Researcher: The starting design is a nanobody against a core-binding (CB) domain-containing protein from a Calditrichota bacterium.

Target sequence: MNSYELINSYLDYLYHHQYPSQIIERRELTFNRFLKTYGELNHANIIDFMAANDFLRRRTYNLLKIDLICLLSFLRHHMLIDDSLFRQIDKEIDGF

Starting nanobody: QVQLQESGGGVVGPGGSLRLACAFSGRSASDFAAAWFRQTPGEERDFVAAIGRSGRGTSYGDFVEGRFTITRDNAKNTVNLQMNFLKPEDTADYYCAAKRRTPSGYIEEYWGQGTQVTVSS

This is the structural model for those sequences.
Amino acid sequence: MNSYELINSYLDYLYHHQYPSQIIERRELTFNRFLKTYGELNHANIIDFMAANDFLRRRTYNLLKIDLICLLSFLRHHMLIDDSLFRQIDKEIDGF
Amino acid sequence: QVQLQESGGGVVGPGGSLRLACAFSGRSASDFAAAWFRQTPGEERDFVAAIGRSGRGTSYGDFVEGRFTITRDNAKNTVNLQMNFLKPEDTADYYCAAKRRTPSGYIEEYWGQGTQVTVSS
Repeated sequence: MNSYELINSYLDYLYHHQYPSQIIERRELTFNRFLKTYGELNHANIIDFMAANDFLRRRTYNLLKIDLICLLSFLRHHMLIDDSLFRQIDKEIDGF
Repeated sequence: QVQLQESGGGVVGPGGSLRLACAFSGRSASDFAAAWFRQTPGEERDFVAAIGRSGRGTSYGDFVEGRFTITRDNAKNTVNLQMNFLKPEDTADYYCAAKRRTPSGYIEEYWGQGTQVTVSS
């Protein structure tokens, strides 16, 4: 699956599991901006995205971290990314 | 030992433009995410803009409203802020900041000395 399909799969999951609309809308905006900028959901691009946003106010940055980790956890659970890759990204992002 | 030096500040009329530069020494600018902040006396620093190491990822404070553009020039070892359509409320000291994560997880953070931008009517 390409990165657009992975993200759409996650957003569909949130919708069908009746997540609050504010969460769905925020995550959709965040990930669409990510894809517009980078084109591909991979380790280097994720770390660059987080580094570029690490200067934002703590609350805003923490929400970006949460949204990204939730996406990656979903992808790992569905075996769309490796467990070791997920843990590497999770550790690197948490240190931000 | 990383040092950041801002330049390009000055006095300009409303609607004018300025280009700020942040020169890195001691290390390559490409090792760092970088940002601009601004501060007026008696207020907290405001986030202006940030750019990732690749130069592709950018973010801006809400007050920027599309008027400023952050870029990096790795050949000159600089991070730059193009400021257009300047308003009196943009008057502030502008600071460059840089961050990176070491392999051990320690965060290195550096700040410049600041450059004054004055927009007078």

How does it sit?

Modeller: Every statement about binding here comes from a prediction, and the structures too are computed rather than measured. Numbering is sequential along each chain, not an antibody scheme.

The binder surrounds target F55 with A35 in CDR1, A50 in CDR2, and framework F37 and F47, while its A33 rests on target A51. In CDR2, R53 and S54 hydrogen-bond to target D48, and R56 and S59 to the target's backbone. In CDR3, K99 forms a salt bridge with target D54, and R101 reaches the target's C-terminal end.

Researcher: What happens with A35Q+I51F+S59V?

Modeller: This variant is predicted to destabilize the complex. It has no reliable pose, so its contacts are unknown. Glutamine brings a larger, polar group beside target F55, phenylalanine enlarges a CDR2 residue that only grazes target A52, and valine lacks the hydroxyl that bonds to that alanine's backbone. No single change can be blamed.

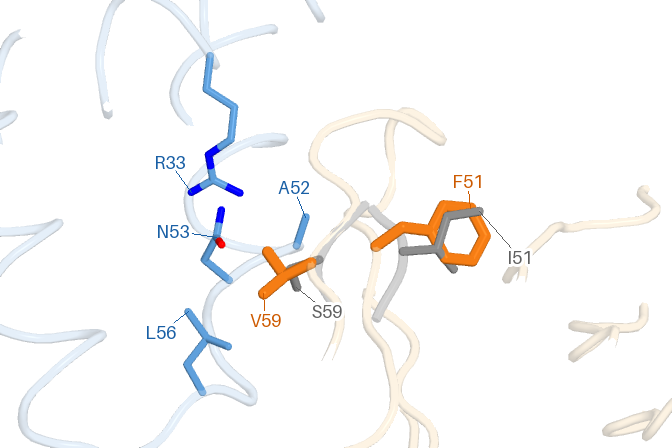
S59V and I51F laid onto the baseline pose near target A52, N53 and L56, with old side chains gray, new ones orange and target residues blue. Here and below, any dashes link polar atoms that lie close in one sampled model; the text goes by what most predictions agree on, which may be fewer bonds.

Researcher: And R101K alone?

Modeller: It is predicted to be deleterious. The arginine hydrogen-bonds to the backbone of target E92 and G95 and lies against both and F96. Lysine keeps the charge, yet the binder cannot be placed confidently, suggesting that arginine's broad guanidinium group matters in this background.

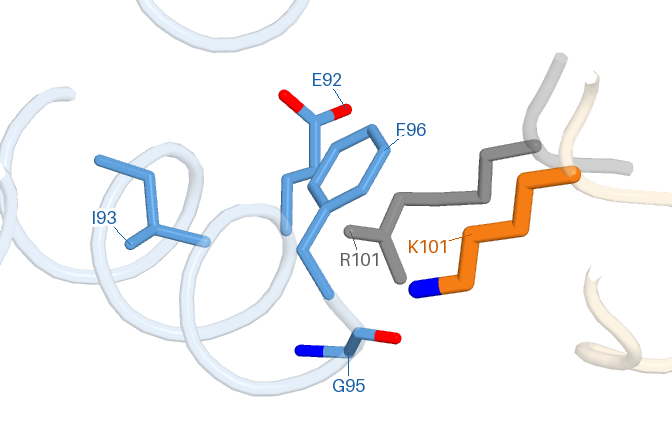
R101K beside target E92, G95 and F96.

Researcher: How about I51D+G52V+K99Q?

Modeller: The prediction is deleterious, with no dependable pose. Neutral glutamine cannot keep K99's salt bridge to target D54. In CDR2, aspartate replaces a hydrophobic residue and valine adds bulk close to target D48 and A52, so any of the changes could contribute.

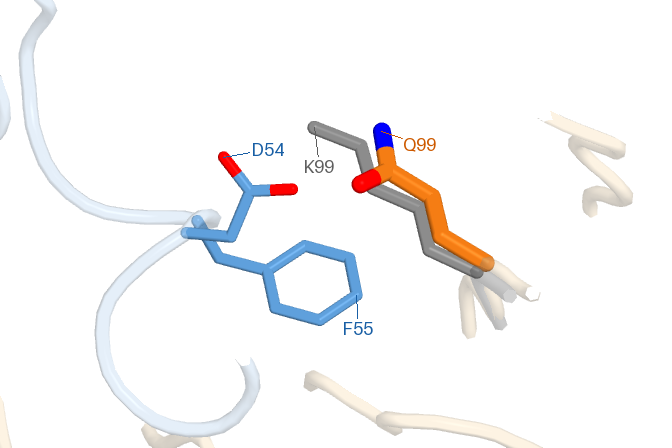
K99Q laid onto the baseline pose beside target D54 and F55.

Researcher: What does A33V+A98I+R101H do?

Modeller: Together these are predicted to destabilize the complex, and its geometry becomes uncertain. Binder A33 meets target A51 and A98 in CDR3 brushes target F55, so branched replacements may crowd them. Histidine may also be too short to keep R101's hydrogen bonds.

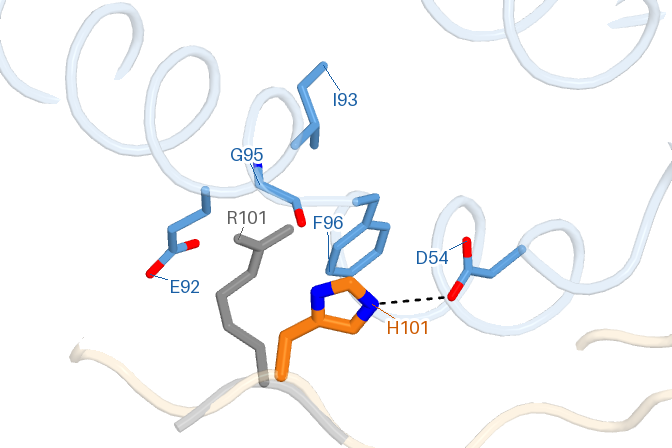
R101H near target D54, E92, G95 and F96.

Researcher: And S54G+G57K+I107N?

Modeller: That combination is predicted to be deleterious. Glycine removes the hydroxyl bonding to target D48, lysine adds a long chain where binder G57 skims target T37 and Y38, and asparagine alters a marginal CDR3 contact with target G95. Without a trustworthy pose, lost bonding and crowding remain guesses.

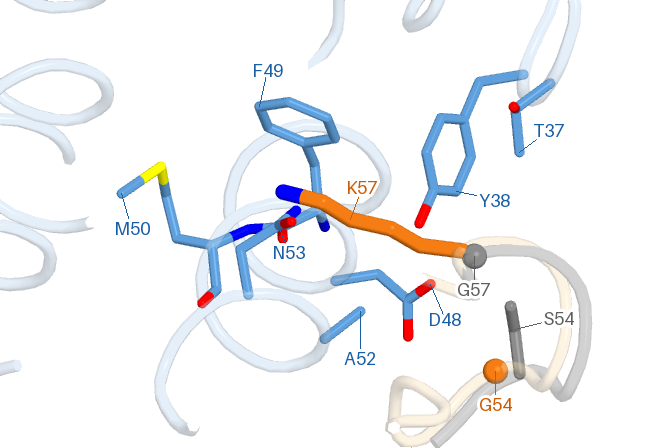
G57K and S54G laid onto the baseline pose near target T37, Y38, D48 and A52.

Researcher: What about A34W+R56A+T58A?

Modeller: It is predicted to destabilize the complex, leaving no clear pose. Alanine cannot reproduce R56's packing against target Y38 or its bonds to the backbone of target T37 and Y38. Tryptophan greatly enlarges a CDR1 residue that hardly reaches target F55, while binder T58 has no steady contact to lose.

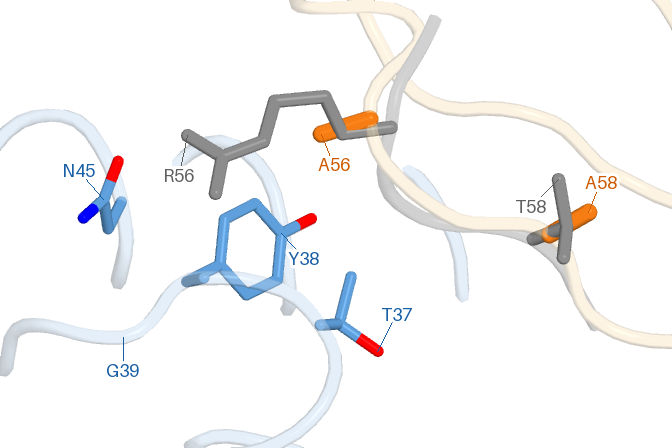
R56A and T58A laid onto the baseline pose near target T37, Y38 and N45.

Researcher: How does A34V fare?

Modeller: This change is predicted to be deleterious, and the binder's placement is unresolved. The alanine's faint contact with target F55 doesn't explain that. Perhaps extra bulk disturbs the nanobody's own packing between A33 and A35.

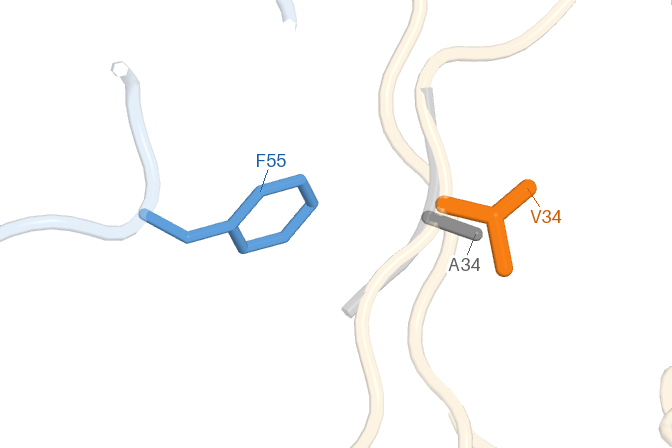
A34V near target F55.

Researcher: And S59R+K99V+R101K?

Modeller: The variant is predicted to destabilize the complex. Valine gives up the salt bridge to target D54, arginine replaces a small hydrogen-bond donor beside target A52, and R101K is already unfavorable alone on this baseline. No convincing pose shows what replaces those contacts.

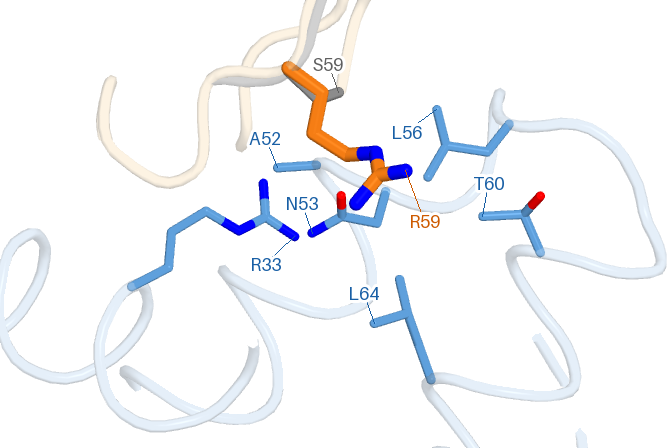
S59R laid onto the baseline pose near target R33, A52, N53 and L56.

Researcher: What comes of A34F+G57R+I107M?

Modeller: A deleterious effect is predicted, with no settled pose. The original residues all touch the target only lightly, so lost contacts explain little. Large side chains may not fit at binder positions 34 and 57.

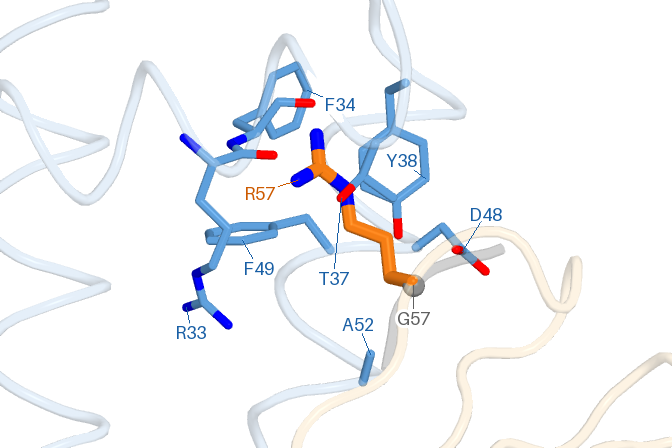
G57R laid onto the baseline pose near target T37, Y38, D48 and A52.

Researcher: What about S59L?

Modeller: It is predicted to stabilize the complex and becomes the baseline. Serine's hydrogen bond to the backbone of target A52 gives way to leucine packing against target A52 and N53. This isolated change suggests that nonpolar contact is worth more here than that bond.

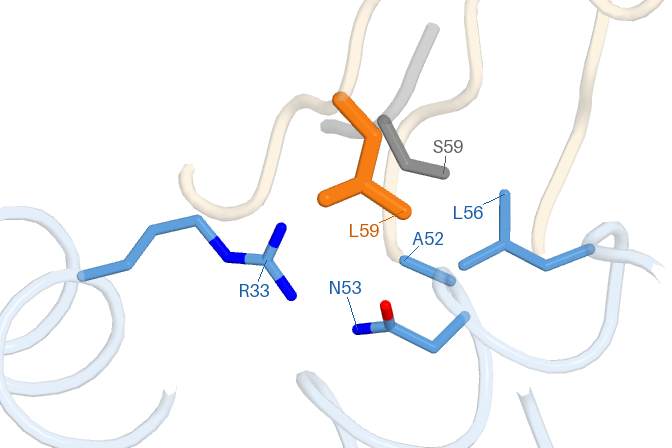
S59L beside target A52, N53 and L56.

Researcher: And A33W+G52K?

Modeller: The pair is predicted to be strongly deleterious, and no reliable pose emerges. In the baseline, binder A33 fits against target A51 and F55, and G52 lies close to target D48 and A52. There is probably too little room for one or both large replacements.

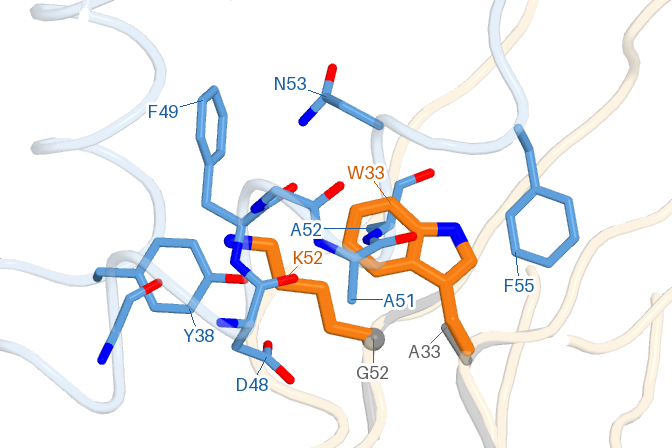
A33W and G52K laid onto the baseline pose near target D48, A51, A52 and F55.

Researcher: How does F32R+G52S do?

Modeller: This variant is predicted to be beneficial, and both changes carry forward. Where glycine hardly touches, serine hydrogen-bonds to target D48 and packs against it, a small hydroxyl suiting a nearby carboxylate. Target D54 also gains packing from binder K99 and a salt bridge from R101. Position 32 in CDR1 makes no steady contact either way, so serine is the likelier contributor, though it isn't isolated.

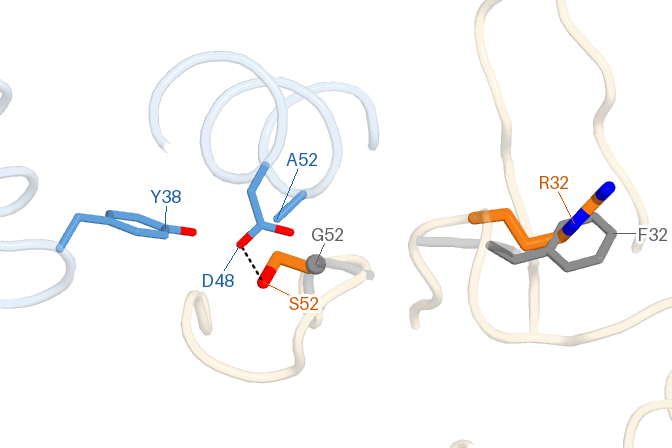
G52S and F32R with target Y38, D48 and A52.

Researcher: What about A98F+K99H?

Modeller: It is predicted to destabilize the complex greatly, with no credible pose. Binder K99 pairs with target D54, bonds to its backbone, and lies against it and F55. Histidine, shorter and mostly neutral, is unlikely to do all that, and phenylalanine may crowd target F55, which A98 only grazes.

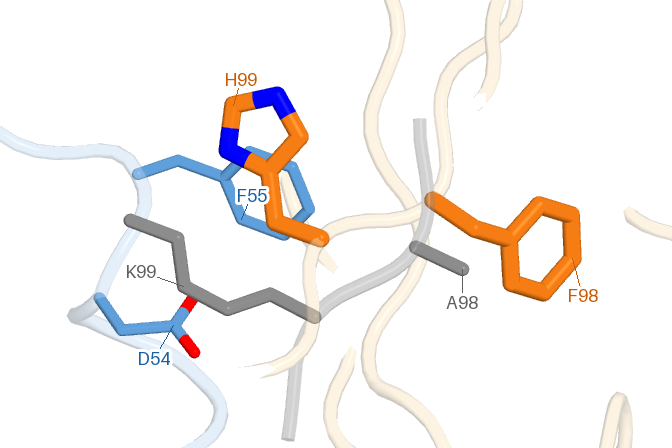
K99H and A98F beside target D54 and F55.

Researcher: And D31I+R32F+L59V?

Modeller: These changes are predicted to stabilize the complex, making a new baseline. The restored F32 now rests against target A51, D54 and F96. Binder L59 touches target N53 and L56 in the preceding baseline, and valine adds target A52. Position 31 in CDR1 has no steady contact before or after.

Elsewhere, binder F47 and A97 gain contact with target F55, and S52 with target A52. Binder A33 loses its contact with target A51, and binder R53 and R56 lose hydrogen bonds to target D48 and N45, respectively. Better packing may outweigh those losses, but the credit can't be divided.

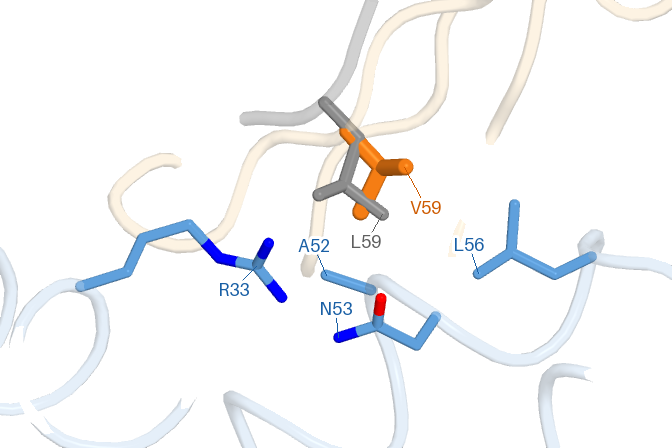
L59V beside target A52, N53 and L56.

Researcher: What does F32R+R56L+R101K do?

Modeller: The prediction is beneficial, and all three changes join the baseline. R32 trades phenylalanine's contacts for packing, a salt bridge and a backbone hydrogen bond with target E92. Binder L56 loses arginine's hydrogen bonds but still leans on target Y38. K101 shifts from target G95 and F96 to bond with the backbone of target K91 and E92. Binder A33 and K99 regain packing on target A51 and D54, while S52 and A97 lose their recent gains.

R101K is unfavorable alone in the starting design, and R32 has no steady contact in its earlier appearance, so their roles seem to depend on the surrounding sequence.

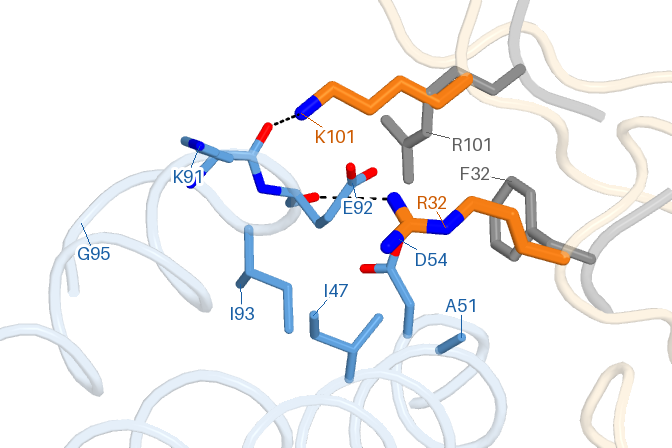
F32R and R101K near target D54, K91, E92 and G95.

Researcher: And I51A+L56G+A97L?

Modeller: That variant is predicted to be strongly deleterious. Glycine abandons the packing against target Y38 and merely brushes target T37, while binder A51 loses isoleucine's faint contact with target A52. Hydrogen bonds also vanish from binder R32 to target E92, G57 to target Y38, and K101 to target K91. L97 in CDR3 packs against target F55 more than alanine does, but that apparently cannot compensate, and may itself shift the binder.

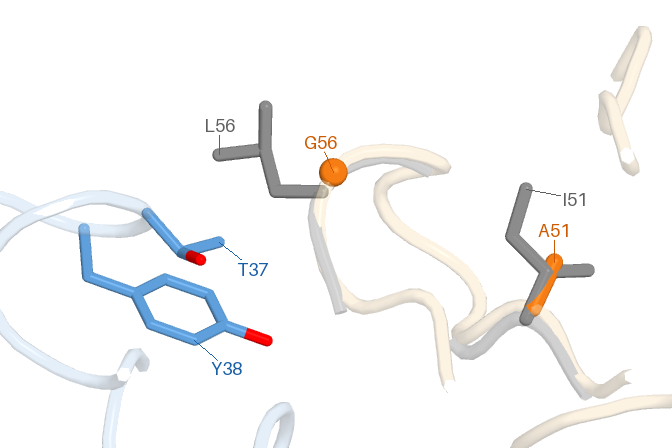
L56G and I51A with target T37 and Y38.

Researcher: Which design is best overall?

Modeller: The one carrying D31I+F32R+G52S+R56L+S59V+R101K, which has a confidently modelled interface and is predicted to form a far more stable complex than the starting design.

Its sequence: QVQLQESGGGVVGPGGSLRLACAFSGRSASIRAAAWFRQTPGEERDFVAAISRSGLGTVYGDFVEGRFTITRDNAKNTVNLQMNFLKPEDTADYYCAAKRKTPSGYIEEYWGQGTQVTVSS

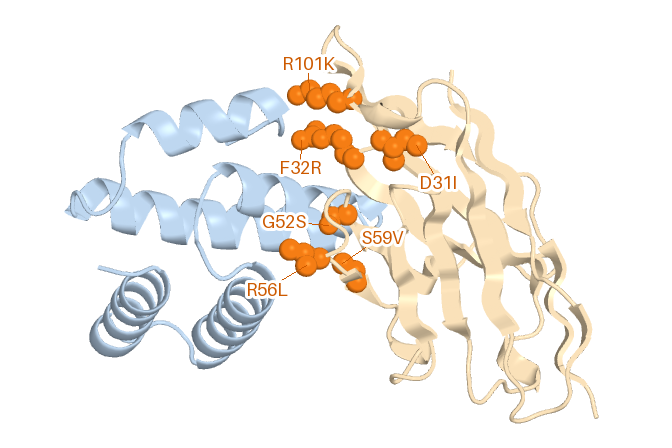
The whole final complex, with the target pale blue, the binder pale orange and side chains that differ from the start as orange spheres.

Researcher: What does this target want from a binder?

Modeller: The predictions favor a hydrophobic cradle for target F55, built from the binder's aromatic F37 and F47 and small A33, A35 and A50. Around it, they favor partners for the target's acids: serines at binder positions 52 and 54 for target D48, lysine at 99 for target D54, and, in the final background, R32 and K101 for target E92. Binder position 59 suits an aliphatic side chain against target A52, N53 and L56, and position 56 suits one long enough to lie on target Y38.

They disfavor enlarging binder position 34. Variants that add bulk at 33, 57 or 98, go beyond serine's size at 52, shorten 56 to alanine or glycine, or replace I51 or K99 also fare worse, although those warnings rest on combined changes.